Student: What are the starting sequences?
Target, a DUF7344 domain-containing protein from Halostella: MSKVLSSKDKEQSNTVAYGLDPELDAIFRLLSSQRRRYVLHSLKEYEDPLTLADLAKEVGIRETDGASSDVSVEEVKRISISLYHTHIPKLRDANIVQYDQETEIVTLSDKGVRWEEYEERLQVKNPDPAE
Binder, an antibody Fv: VH: QVQLQQSGTELKKPGASVKISCKATGYTSGLYTMEWIKQRPGHGLEWIGEIDPAFGGTNYNENFKGKATFTANTSSNTVYMQLSSLTSEDSAVYYCARYSLKTLQHYWGQGTLVTVSA VL: DIVMTQSQKFMSTSVGDRVSVTCKASQNVDSFLAWYQEKPGQSPKTLIYSATNRASGVPDRFTGSASGTDFTLTITNVQSEDLAEYFCQQSNKSPLTFGGGTKLEIK

Tutor: Numbering runs sequentially along each chain. The target's site is mostly helical, including Leu52, Ala53, Lys57 and much of the stretch from Val73 to His85, with Glu104 on a strand and Gln101 in a loop. All structures here are modelled, and binding effects are computed from them rather than measured.

Student: With the starting design as the reference, what does light Ser94→His do?

Tutor: It is predicted to diminish binding sharply. This CDR-L3 serine hydrogen-bonds through its backbone to target Glu74. The variant has no reliable placement on the target; perhaps the bulky ring crowds that close approach.

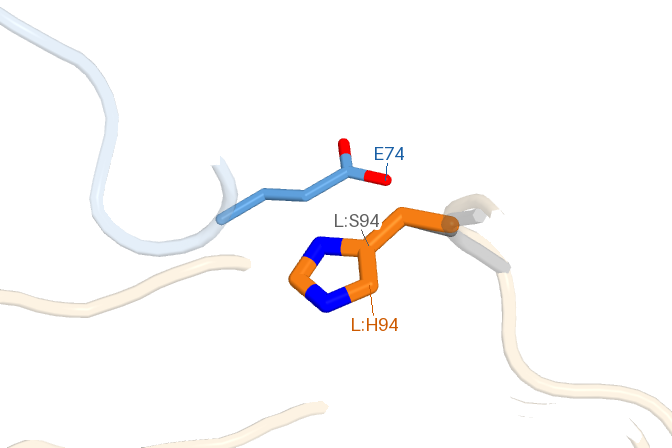
Light Ser94→His, overlaid on the reference pose near target Glu74, with the old side chain gray, the new one orange and target residues blue. Here and below, any dashes link polar atoms that lie close in one sampled model; the text goes by what most predictions agree on, which may be fewer bonds.

Student: And the replacement heavy Tyr99→Lys?

Tutor: Predicted binding is much weaker. The CDR-H3 tyrosine rests against target Lys77 and Ile81, whereas the variant's position is uncertain. Lysine probably suffers both from losing the broad ring surface and from bringing positive charge beside Lys77.

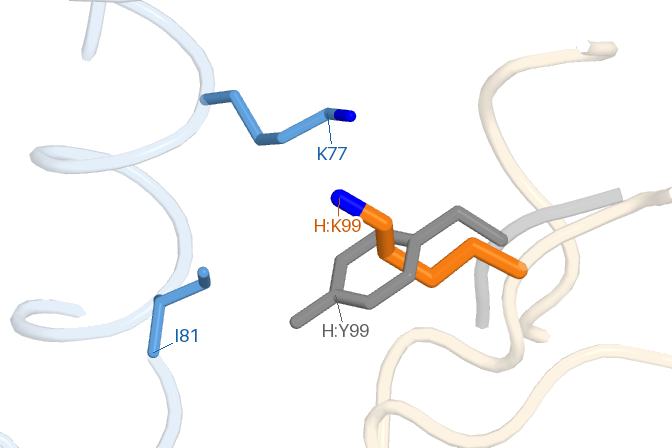
Heavy Tyr99→Lys, overlaid on the reference pose near target Lys77 and Ile81.

Student: What about light Ser94→Ala?

Tutor: That is predicted to be damaging, though less so than histidine, and again the binding geometry is unresolved. Alanine could still offer a backbone bond to target Glu74, so serine's hydroxyl may matter as well as its small size.

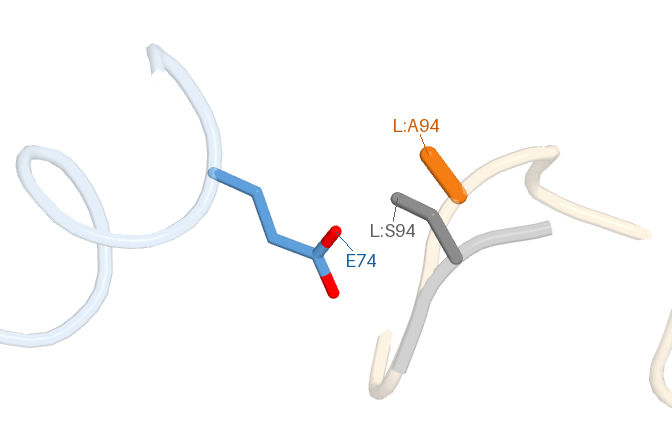
Light Ser94→Ala beside target Glu74.

Student: How does heavy Gly57→Asn fare?

Tutor: Binding is predicted to diminish greatly. This CDR-H2 glycine only grazes target Val73, and no dependable complex emerges with asparagine. The loop may need glycine's backbone freedom, or lack room for a side chain.

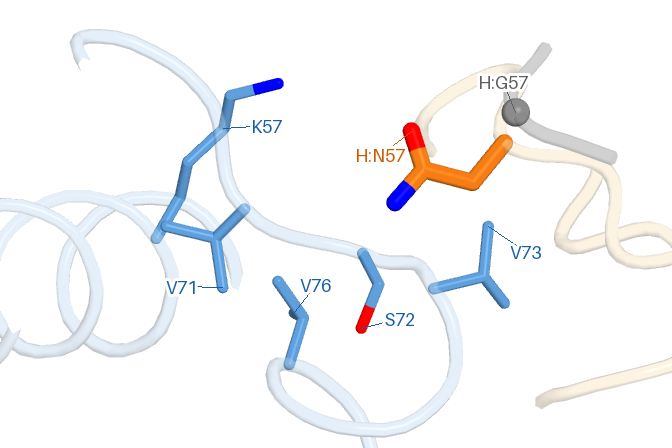
Heavy Gly57→Asn, overlaid on the reference pose near target Val71, Val73 and Val76.

Student: Next is heavy Leu104→Met.

Tutor: Predicted binding is weaker. The CDR-H3 leucine nestles against target Ile81 and His85; methionine's contacts cannot be assigned with confidence. Both are hydrophobic, but the branched, less flexible leucine may fit this surface better.

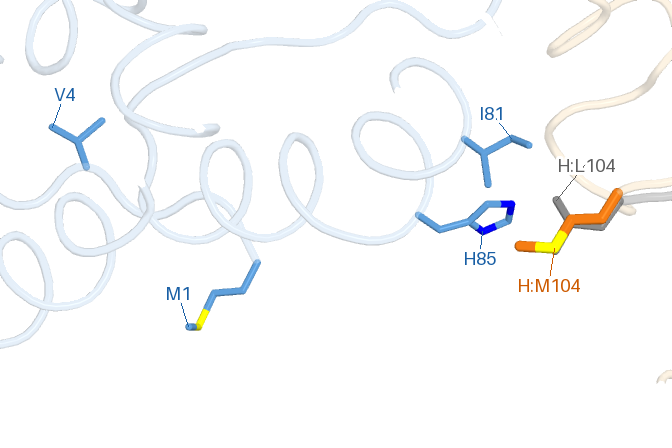
Heavy Leu104→Met beside target Ile81 and His85.

Student: What happens with heavy Ser29→Ile and heavy Gly30→Ser together?

Tutor: The pair is predicted to be highly damaging. Both original CDR-H1 residues hydrogen-bond to target Glu104, the glycine through its backbone, and the variant lacks a convincing pose. Isoleucine removes a hydroxyl and serine may restrict the loop, but their effects cannot be separated.

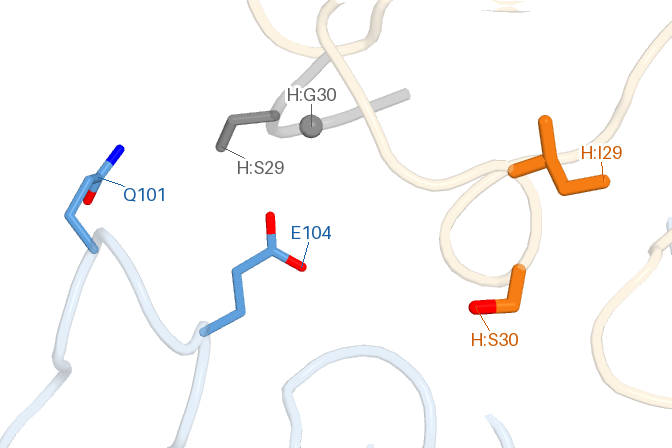
Heavy Ser29→Ile and Gly30→Ser, overlaid on the reference pose near target Gln101 and Glu104.

Student: And light Ser31→Asn with light Asn92→Lys?

Tutor: Together they are predicted to diminish binding substantially. Ser31 in CDR-L1 has no consistent target contact, while Asn92 in CDR-L3 hydrogen-bonds to target Arg78 through backbone and side chain. The variant is not reliably placed. Repulsion between lysine and arginine is plausible, though either replacement could contribute.

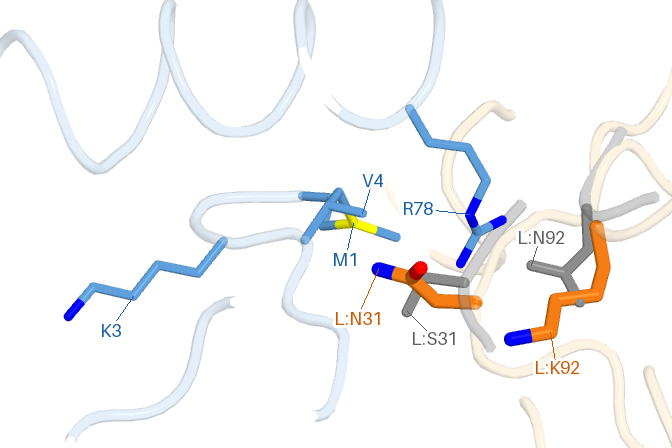
Light Ser31→Asn and Asn92→Lys, overlaid on the reference pose near target Lys3, Val4 and Arg78.

Student: What does heavy Gln105→Glu do?

Tutor: It is predicted to boost binding, so this design becomes the reference. Neither residue at this CDR-H3 position touches the target steadily, leaving the gain unexplained by contacts. The added negative charge might act at a distance or influence the loop's shape.

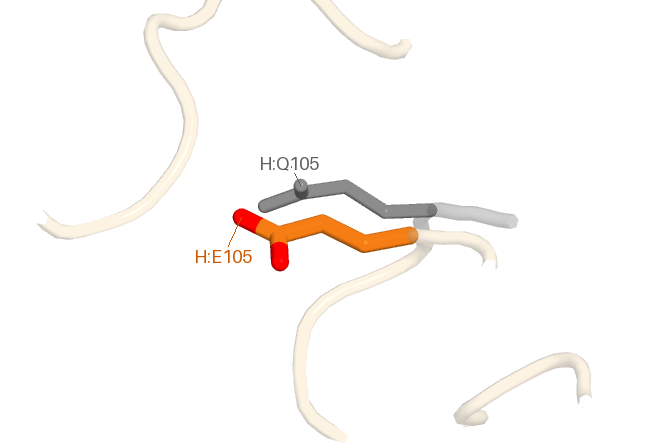
Heavy Gln105→Glu, with no target residue close enough to draw.

Student: On that reference, what about heavy Gly57→Phe?

Tutor: Predicted binding is far weaker. Glycine's slight contact with target Val73 gives way to an uncertain arrangement. Since a polar and an aromatic side chain both fare poorly, space or backbone shape probably matters more here than polarity.

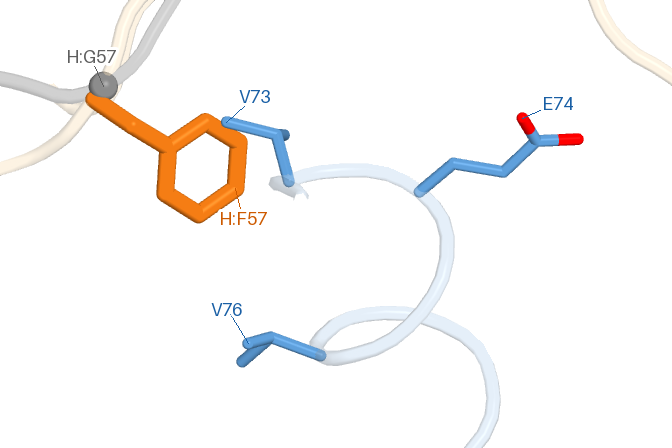
Heavy Gly57→Phe, overlaid on the reference pose near target Val73, Glu74 and Val76.

Student: The next step pairs heavy Phe55→Asp with light Ser31→Glu.

Tutor: That combination is predicted to be very damaging. In the reference, Phe55 of CDR-H2 brushes target Lys57, and light Ser31 brushes target Lys3 and Val4. Acids might seem suited to those lysines, yet no trustworthy pose results. Losing the aromatic surface could be costly, but neither replacement is tested alone.

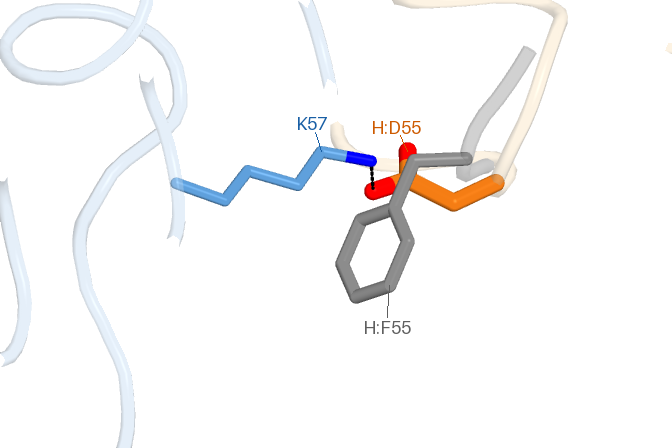
Heavy Phe55→Asp beside target Lys57.

Student: How about heavy Leu104→Phe?

Tutor: It is predicted to diminish binding severely. Leucine's packing against target Ile81 and His85 has no dependable counterpart in the variant. Taken with methionine, this suggests that hydrophobicity is not enough: the position seems to need leucine's size and shape.

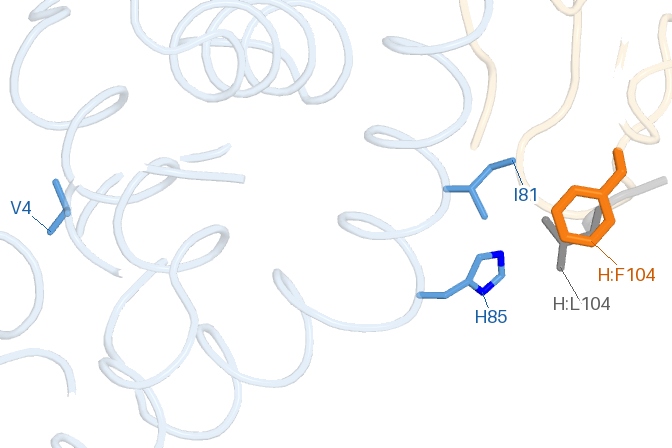
Heavy Leu104→Phe beside target Val4, Ile81 and His85.

Student: And heavy Leu101→Met combined with light Asn92→Lys?

Tutor: Predicted binding is again much weaker. Leu101 in CDR-H3 lies against target Ser80 and Ile81 and makes a backbone hydrogen bond to His85, while light Asn92 bonds to target Arg78. The new contacts are unclear. Both designs carrying light Lys92 do badly, which casts suspicion on it without isolating it.

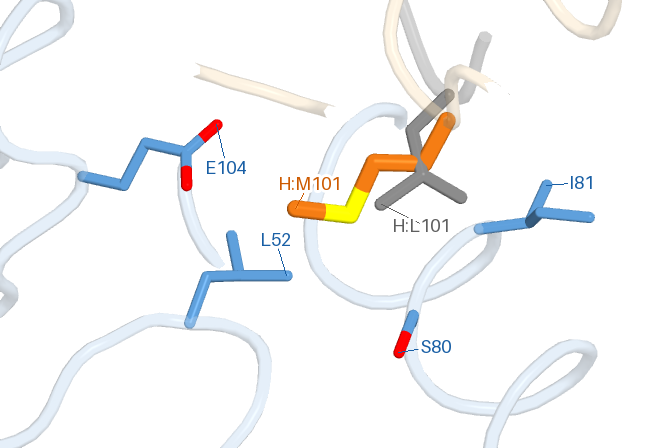
Heavy Leu101→Met beside target Leu52, Ser80, Ile81 and Glu104.

Student: What comes of heavy Ala54→Ser with heavy Ser100→Asp?

Tutor: They are predicted to be strongly advantageous, and the reference now carries both alongside heavy Glu105. Neither position, in CDR-H2 and CDR-H3 respectively, holds a steady target contact before or after, but the binder shifts. Heavy Leu31 now packs against target Leu52 and Ala53, and heavy Asp52 against target Val73. Heavy Tyr32 and Thr33 lose their packing and hydrogen bond, respectively, with target Lys77, and heavy Ser29 loses a bond to target Gln101's backbone. Better hydrophobic packing may outweigh those losses, though neither replacement can be credited individually.

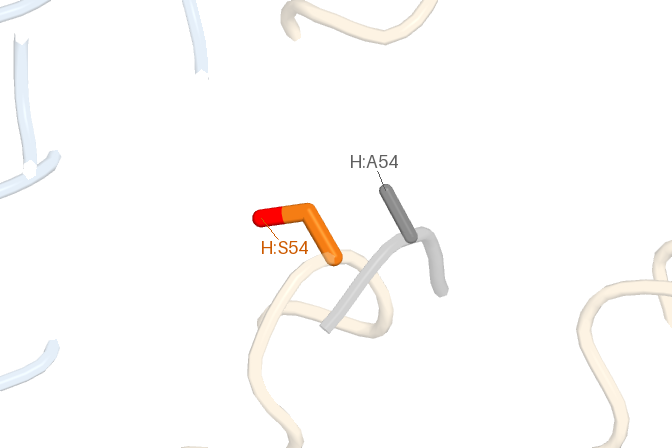
Heavy Ala54→Ser, with no target residue close enough to draw.

Student: What about heavy Thr33→Gln?

Tutor: It is predicted to diminish binding markedly. The CDR-H1 threonine only skims target Val73 and Lys77, whereas glutamine packs against both. Heavy Glu35 gains a salt bridge to target Lys77, heavy Leu31 moves onto that lysine, and heavy Tyr32 meets target Ala53. However, heavy Leu31 leaves target Leu52 and Ala53, and heavy Ser29 loses its bond to target Glu104. The longer side chain seems to displace the loop from more valuable contacts.

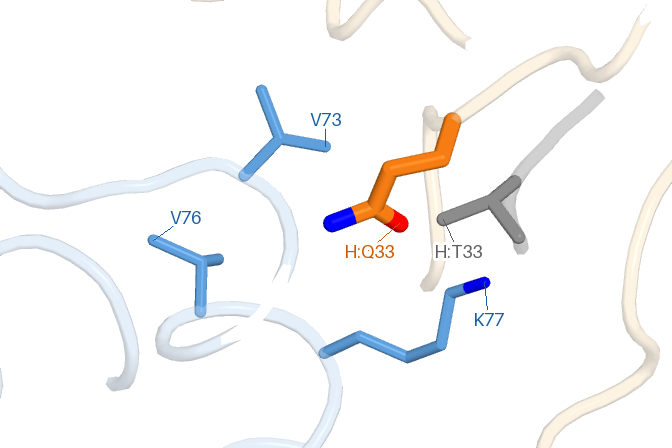
Heavy Thr33→Gln beside target Val73, Val76 and Lys77.

Student: Which design is best overall?

Tutor: The one with heavy Ala54→Ser, Ser100→Asp and Gln105→Glu. Its interface is confidently modelled, and its predicted binding is far stronger than the starting design's.
Final design: VH: QVQLQQSGTELKKPGASVKISCKATGYTSGLYTMEWIKQRPGHGLEWIGEIDPSFGGTNYNENFKGKATFTANTSSNTVYMQLSSLTSEDSAVYYCARYDLKTLEHYWGQGTLVTVSA VL: DIVMTQSQKFMSTSVGDRVSVTCKASQNVDSFLAWYQEKPGQSPKTLIYSATNRASGVPDRFTGSASGTDFTLTITNVQSEDLAEYFCQQSNKSPLTFGGGTKLEIK

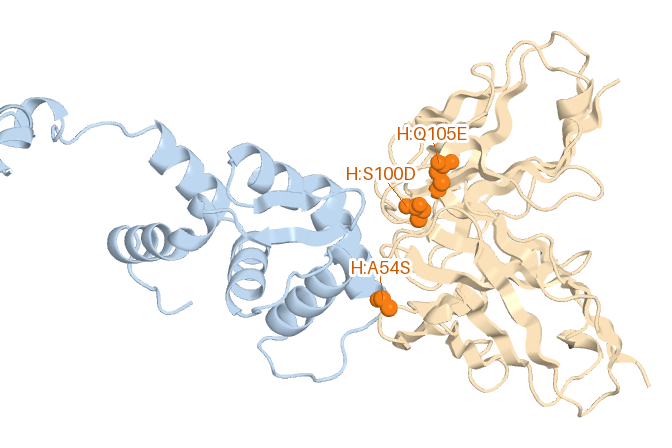
The final complex, with the target pale blue, the binder pale orange and side chains that differ from the start as orange spheres.

Student: So what does this target want from a binder?

Tutor: The predictions favor well-fitted hydrophobic side chains against its helices: heavy Leu101 and Leu104 on target Ile81, heavy Tyr99 on target Lys77, heavy Leu31 on target Leu52, Ala53 and Tyr84, and heavy Phe55 on target Lys57, Val73 and Val76.

Polar partners surround that core. Heavy Glu50 forms a salt bridge with target Lys77, and heavy Lys102 another with target Glu104, which also accepts hydrogen bonds from heavy Ser29 and Gly30. Light Ser94 bonds to target Glu74 through hydroxyl and backbone, and the backbone of light Asn92 bonds to target Arg78.

The predictions also favor heavy Glu105 and the Ser54 and Asp100 pair, apparently through indirect effects. They disfavor enlarging heavy Gly57 or Thr33, swapping heavy Leu104 for methionine or phenylalanine, replacing light Ser94 with histidine or alanine, and placing lysine against target Lys77 or, less certainly, Arg78.